# Side-chain swaps in a minibinder for AP-4-A phosphorylase

The target was a bacterial AP-4-A phosphorylase.

Target sequence: MFENIMFRPWRIIYLQQEKETGCILCSIAKSENDAKNLVLMRSKYCLIMLNRYPYNIGHLMVVPYQHLSNMGDLQEGEMIDIIKTVILSIDNLKAVFNPQGFNLGVNIGKAAGVGIDNHIHFHIVPRWEGDTNFMPVISDIRVLGEALEDTFRRLKGVFL

Starting binder: MKEKMKEFVKIFIRLYKEAGNKKTYLNILINDEKGSVPITIPYEKEELTKEDVEKLLEEVENQ

Here is the predicted structure of the unmutated complex.
């Protein structure tokens, strides 16, 4: 039952940014500073960015530019562009990290998620055999910050 | 609502097949408060065949 409290301080940073600017994903979509926001590539209807609070190394998000809360509101062109961007991301993550597989999902958990609500986004989580629910909390803490910049540089090179 | 999620997963499967030979485990879960559409592409597959795609599409439709 007791969850690791050390994961929660990093989520506070996201919540503070959202309160100051409204939807943080909309702000990132309109921003001119892709490197600061960890944006790896911009496609026609969506962008791909590194998740600042990853469960596994190389955790990416595909974020539609349009602020929509429901998958049903995506138009076909947006949906196809998102899917092609996810597939591209899988290929690039295989090239950089050589994972054995991926979890792909949509984070629609509103109050329970504590994440970015009301702006649909797609998660791409690289997986290795034996990694499920066993990642040490201490090693997760040490990955944050400096590891993110290295991860961003490695991935940016394969996205362009 | 759930039909749009199925549509998304079906399009994904077709485009993933078109993208070529990939030996990768995929666990796809598209969900909201009303339901989910889970699909797993097994790791042992070197390449999805047309028959594999047809079975996956049927699995999605039957959810």
């Amino acid at each position: 039952m007791f969850e690791n409290i050390m994961f929660r301080p990093w989520r506070i940073i996201y919540l503070q940014q959202e309160k100051e600017t409204g939807c943080i994903l909309c702000s990132i979509a309109k921003s001119e500073n892709d490197a600061k926001n960890l944006v790896l590539m911009r496609s026609k209807y969506c962008l791909i960015m590194l998740n600042r609070y990853p469960y596994n190394i190389g955790h990416l998000m595909v974020v539609p530019y349009q602020h929509l809360s429901n998958m049903g509101d995506l138009q076909e062109g947006e949906m196809i562009d998102i899917i092609k961007t996810v597939i591209l991301s899988i290929d690039n993550l295989k090239a950089v990290f050589n994972p054995q597989g991926f979890n792909l999902g949509v984070n629609i958990g509103k109050a329970a998620g504590v994440g970015i609500d009301n702006h649909i986004h797609f998660h791409i989580v690289p997986r290795w055999e034996g990694d499920t629910n066993f990642m040490p909390v201490i090693s997760d803490i040490r990955v944050l910050g400096e590891a993110l910049e290295d991860t961003f540089r490695r991935l940016k090179g394969v996205f362009l | 609502m759930k039909e749009k999620m199925k549509e998304f997963v079906k399009i994904f499967i077709r485009l993933y097949k078109e993208a070529g030979n990939k030996k990768t485990y995929l666990n796809i879960l598209i969900n909201d408060e009303k339901g989910s559409v889970p699909i797993t592409i097994p790791y042992e597959k070197e390449e999805l065949t047309k028959e594999d795609v047809e079975k996956l599409l049927e699995e999605v439709e039957n959810q």

All structures and binding effects here are computed estimates that only experiments could confirm.

## Tyr25Val and Ile30Tyr

Swapping binder tyrosine 25 to valine and isoleucine 30 to tyrosine lowered predicted affinity. In the loop, Val25 kept a backbone hydrogen bond to target Phe102 but lost contact with Gln100 and Gly101. On the binder's first strand, Tyr30 still met target Val106 but not Met71. Either loss could have mattered, and the starting design remained the parent.

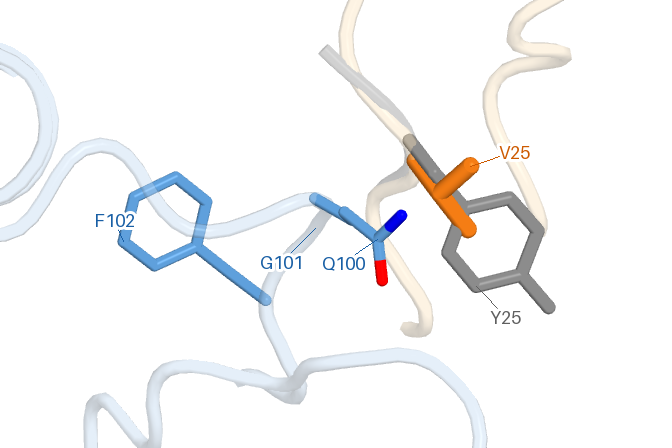
Tyrosine 25 to valine by target Gln100, Gly101 and Phe102, with the old side chain gray, the new orange and target residues blue. Dashes in these pictures mark polar contacts in a single prediction; the discussion ignores those that don't recur across predictions.

## Ile28Pro

With isoleucine 28 changed to proline, the variant ranked far worse. This strand residue had rested against target Leu104; now the complex could not be modelled reliably. Proline lacks an amide hydrogen and restricts the backbone, so it probably distorted the strand that paired with the target.

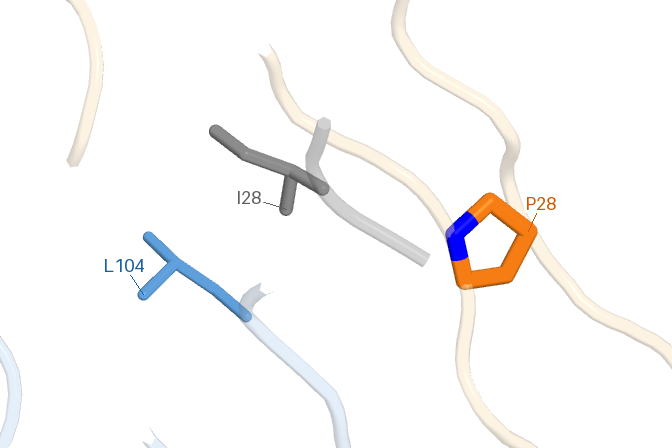
Isoleucine 28 to proline near target Leu104, with the variant overlaid on the parent's pose.

## Phe12Val and Ile28Leu

Predicted affinity was much lower after phenylalanine 12 to valine and isoleucine 28 to leucine. From the binder's first helix, Phe12 had spanned target Ile83, Val86, Ile87 and Leu104. Valine reached only Ile83 and Leu104, probably underfilling this hydrophobic patch. Leu28 still touched target Leu104, though it may have shared the blame.

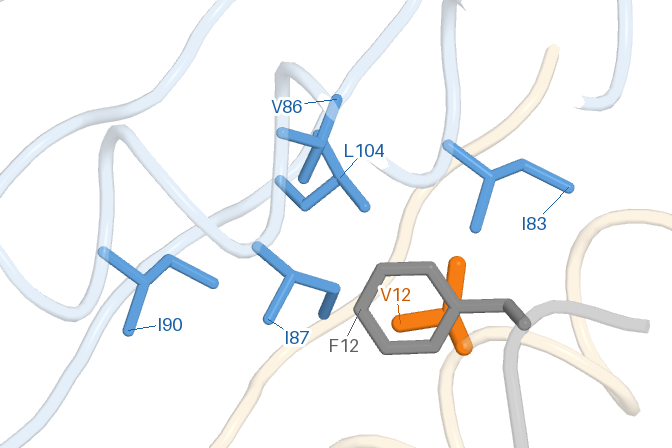
Phenylalanine 12 to valine among target Ile83, Val86, Ile87, Ile90 and Leu104.

## Ile11Leu and Lys45Glu

The variant combining isoleucine 11 to leucine with lysine 45 to glutamate ranked better and became the parent. In the first helix, Leu11 kept the contact with target Ile83 and also reached Met79. Binder loop position 45 made no lasting target contact with either charge. That pointed toward leucine, without separating the swaps.

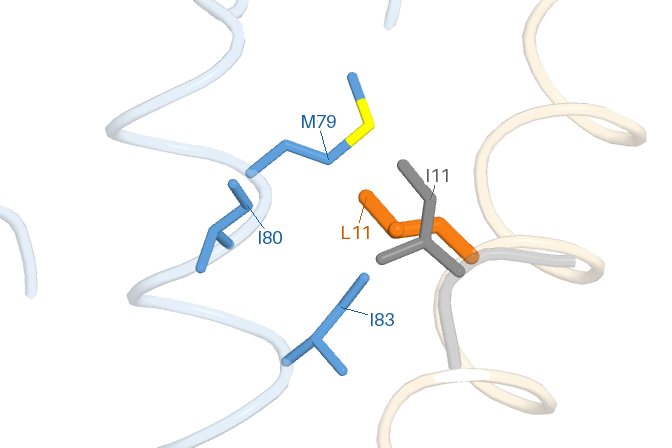
Isoleucine 11 to leucine beside target Met79, Ile80 and Ile83.

## Phe8Met and Glu33Arg

Phenylalanine 8 to methionine, together with glutamate 33 to arginine, ranked lower. The helix residue Phe8 had nestled among target Met71, Met79, Ile82, Ile83 and Phe122; slimmer, flexible methionine missed Ile82. Loop residue Glu33 had grazed target Ile108 and Lys110, whereas arginine made no stable contact, perhaps because the lysine repelled it.

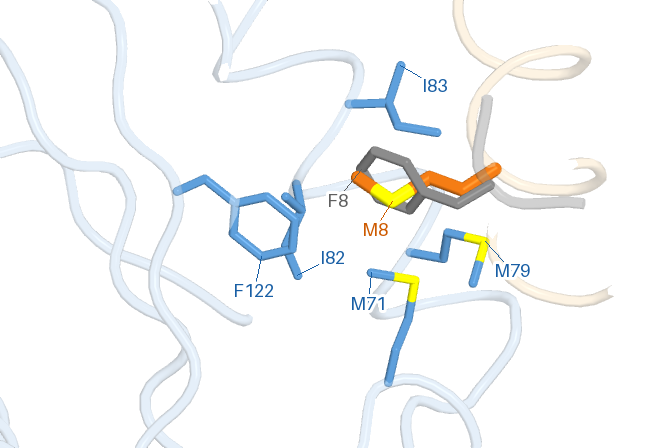
Phenylalanine 8 to methionine amid target Met71, Met79, Ile82, Ile83 and Phe122.

## Phe12Ala

Changing phenylalanine 12 to alanine alone gave far lower predicted affinity. No dependable binding arrangement emerged. A methyl group could hardly replace a ring bridging the target's Ile83 helix and Leu104 strand, suggesting that Phe12 was an anchor.

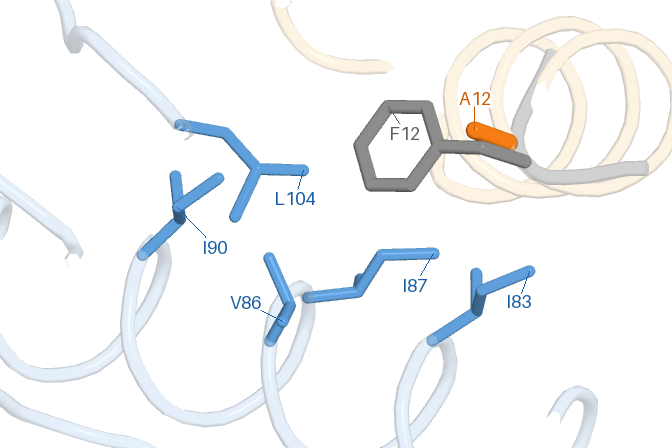
Phenylalanine 12 to alanine by target Ile83, Val86, Ile87, Ile90 and Leu104.

## Asn27Ser and Leu29Trp

Asparagine 27 to serine and leucine 29 to tryptophan produced a variant that ranked worse. Both strand positions kept their backbone hydrogen bonds, Ser27 with target Phe102 and Leu104, and Trp29 with Leu104 and Val106. Tryptophan also touched target Gly105. However, binder Phe8 lost target Ile82, and binder Thr24 lost Lys94 and Phe102, hinting at a shifted fit.

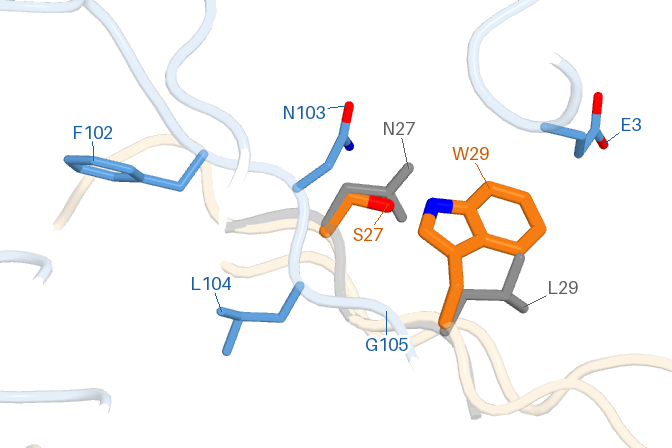
Asparagine 27 to serine and leucine 29 to tryptophan along target Phe102, Asn103, Leu104 and Gly105.

## Lys17Tyr and Tyr25Leu

Predicted affinity was higher with lysine 17 to tyrosine and tyrosine 25 to leucine, and both were carried forward. Binder helix position 17 had no persistent target contact before or after. Leu25 gave up target Gly101 but retained the backbone bond to Phe102, so the ring appeared dispensable. Binder Asn27 gained a hydrogen bond to target Asn103, a possible contribution, although that bond had also appeared in lower-ranking variants.

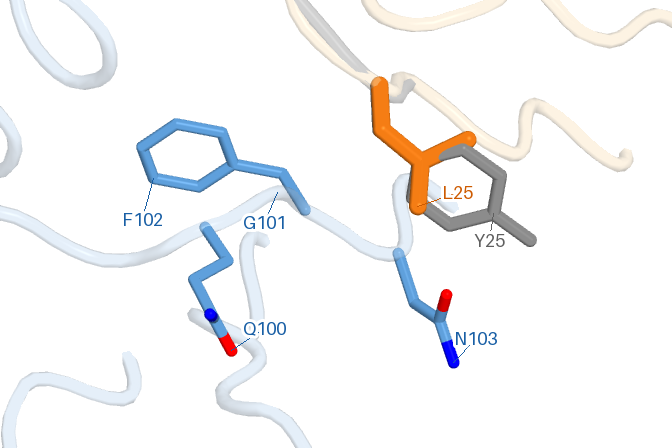
Tyrosine 25 to leucine near target Gln100, Gly101, Phe102 and Asn103.

## Ile28Leu and Glu33Lys

Pairing isoleucine 28 to leucine with glutamate 33 to lysine ranked far lower. Leu28 still met target Leu104, but binder Leu26 lost target Ile90. Lys33 abandoned glutamate's light contacts with target Ile108 through Ala111. Charge repulsion from target Lys110 was plausible, as was the loss of isoleucine's strand-favoring branched shape.

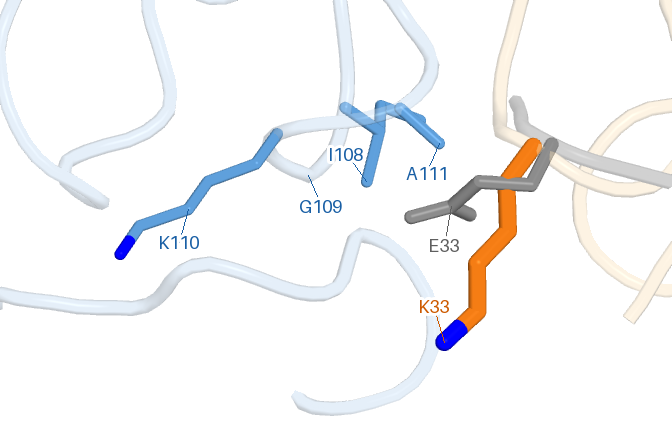
Glutamate 33 to lysine near target Ile108, Gly109, Lys110 and Ala111.

## Leu15Val and Asn31Ile

Leucine 15 to valine plus asparagine 31 to isoleucine sharply lowered predicted affinity. In the binder helix, Val15 kept target Ile83 but traded Ile80 for Ile87. On the strand, Ile31 formed backbone hydrogen bonds with target Val106 and Ile108, which asparagine had only brushed. Valine's shorter reach and poorer suitability for helices may have outweighed that gain.

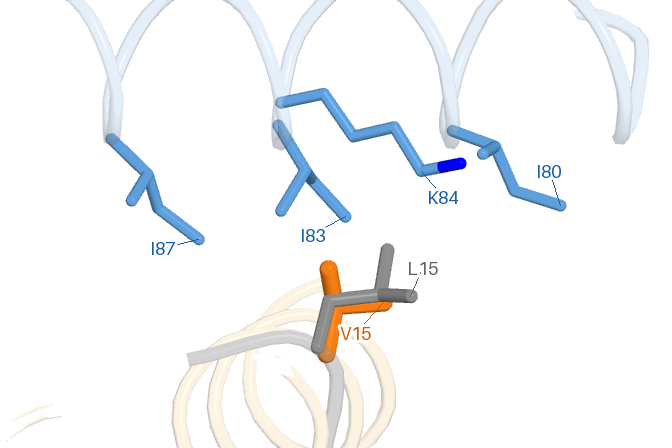
Leucine 15 to valine by target Ile80, Ile83, Lys84 and Ile87.

## Leu15Ala and Thr24Ile

The variant with leucine 15 to alanine and threonine 24 to isoleucine ranked much worse. Ala15 merely skimmed target Ile83 and Ile87, where leucine had leaned on Ile80 and Ile83. In the binder loop, Ile24 lost threonine's contact with target Phe102. Either swap could have loosened the interface, despite new contacts elsewhere.

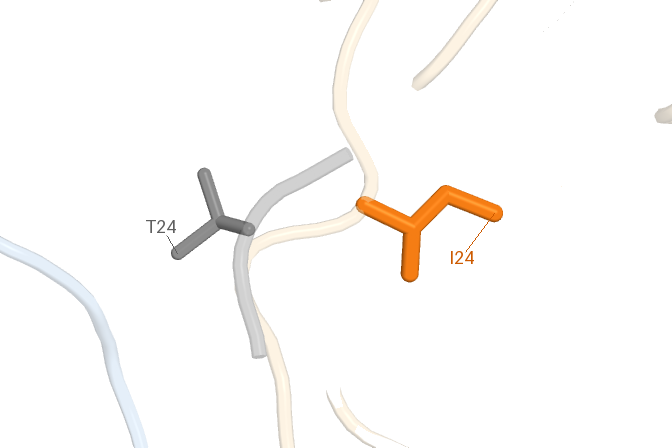
Threonine 24 to isoleucine, with the parent overlaid on the variant's pose and no target residue near enough to draw.

## Leu11Ile

Returning leucine 11 to isoleucine made predicted affinity far lower. Both residues touched only target Ile83 in this comparison, so the contacts did not explain the drop. The lone swap nevertheless showed that leucine mattered, perhaps because isoleucine, branching next to the backbone, sits less comfortably in a helix.

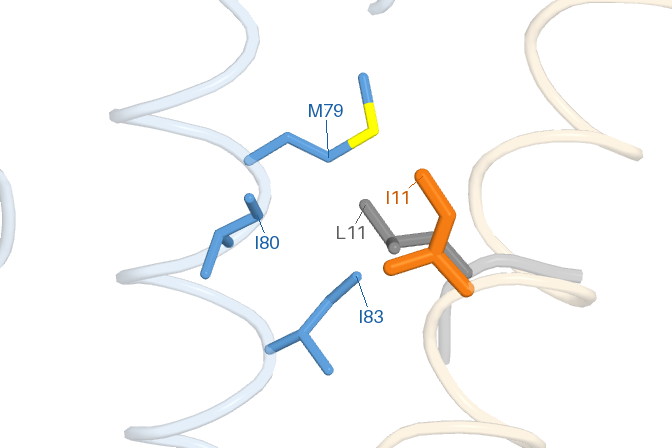
Leucine 11 to isoleucine beside target Met79, Ile80 and Ile83.

## Leu25Lys

Leucine 25 to lysine ranked higher, giving a new parent. The backbone hydrogen bond to target Phe102 persisted and nothing was added, leaving the gain unexplained by contacts. A flexible, charged side chain may have suited a loop position that bound through its backbone.

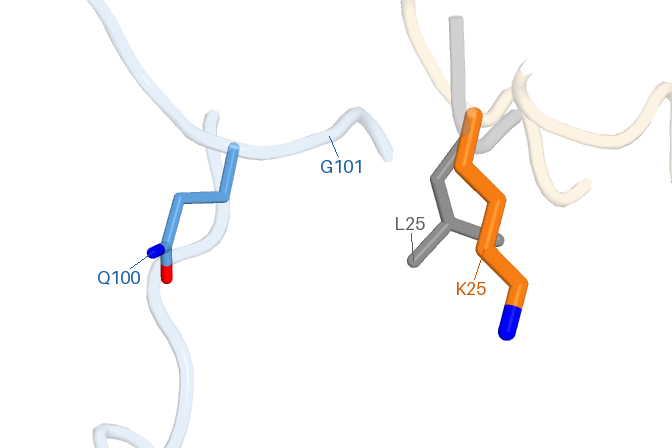
Leucine 25 to lysine near target Gln100 and Gly101.

## Phe8Met and Ile28Leu

Predicted affinity fell steeply with phenylalanine 8 to methionine and isoleucine 28 to leucine. Both positions kept their target partners, but binder Leu15 lost target Ile80, and binder Lys22 lost Asp91 and Lys94. Altered side-chain shapes may have displaced the binder. Every variant containing Leu28 had ranked far worse, though none tested it alone.

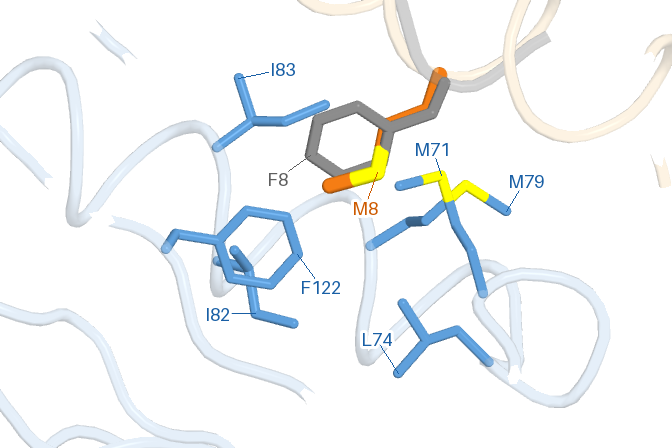
Phenylalanine 8 to methionine among target Met71, Leu74, Met79, Ile82, Ile83 and Phe122.

## Leu15Tyr

On its own, leucine 15 to tyrosine ranked worse. Tyr15 retained target Ile80 and Ile83 and added Lys84, but binder Lys23 lost its backbone hydrogen bond to target Lys94. The larger ring may have nudged the binder out of its preferred position.

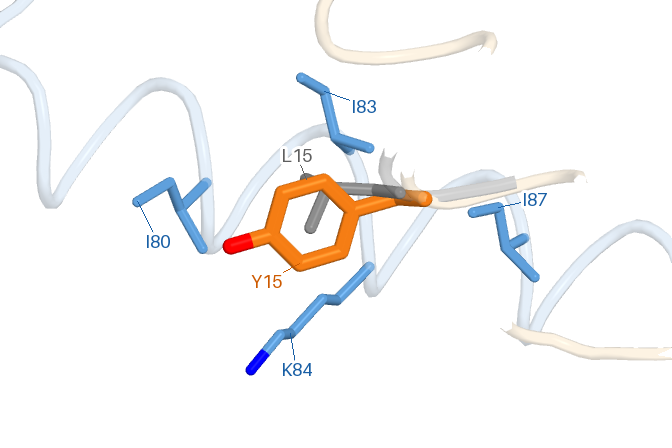
Leucine 15 to tyrosine against target Ile80, Ile83, Lys84 and Ile87.

## Leu15Ile and Asn27Lys

Leucine 15 to isoleucine with asparagine 27 to lysine ranked far lower. Ile15 added target Ile87 to leucine's partners, but brought branching next to the helix backbone. Lys27 preserved the strand pairing while losing asparagine's hydrogen bond and side-chain contact with target Asn103. Binder Lys22 also lost target Asp91. Either swap could have been responsible.

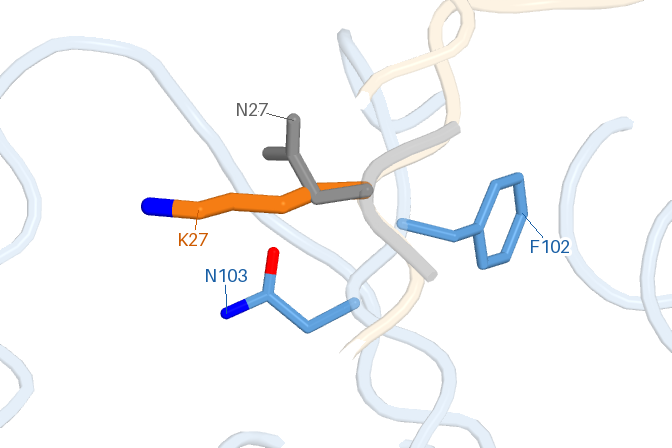
Asparagine 27 to lysine beside target Phe102 and Asn103.

## What the predictions favor

The best design was the leucine 25 to lysine variant, which ranked far above the start and had a confidently modelled interface. It carried Leu11, Tyr17, Lys25 and Glu45.

Final binder: MKEKMKEFVKLFIRLYYEAGNKKTKLNILINDEKGSVPITIPYEEEELTKEDVEKLLEEVENQ

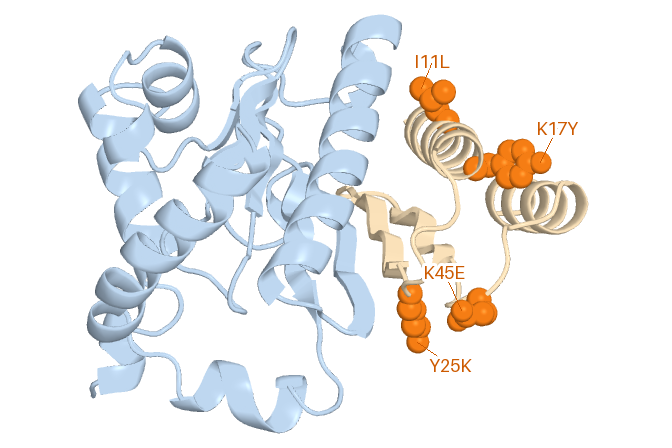
The final complex, with the target pale blue, the binder pale orange and side chains differing from the start as orange spheres.

The predictions favored a binder helix covering the hydrophobic surface around target Ile83, with phenylalanine at positions 8 and 12 and leucine at 11 and 15. Beside it, binder residues 25, 27, 29 and 31 made backbone hydrogen bonds along target Phe102 to Ile108, while hydrophobic Leu26, Ile28 and Ile30 covered that strand's nonpolar side chains.

Polar residues completed the modelled site: binder Asn27 bonded to target Asn103, binder Lys22 formed a salt bridge with target Asp91, and binder Glu33 bonded to the backbone of target Lys110. Binder position 25 did best with lysine.

The clearest things to avoid in the binder were isoleucine at 11, alanine at 12, tyrosine at 15 and proline at 28. Paired swaps also cautioned against methionine at 8, smaller or beta-branched residues at 15, leucine at 28 and positive charge at 33.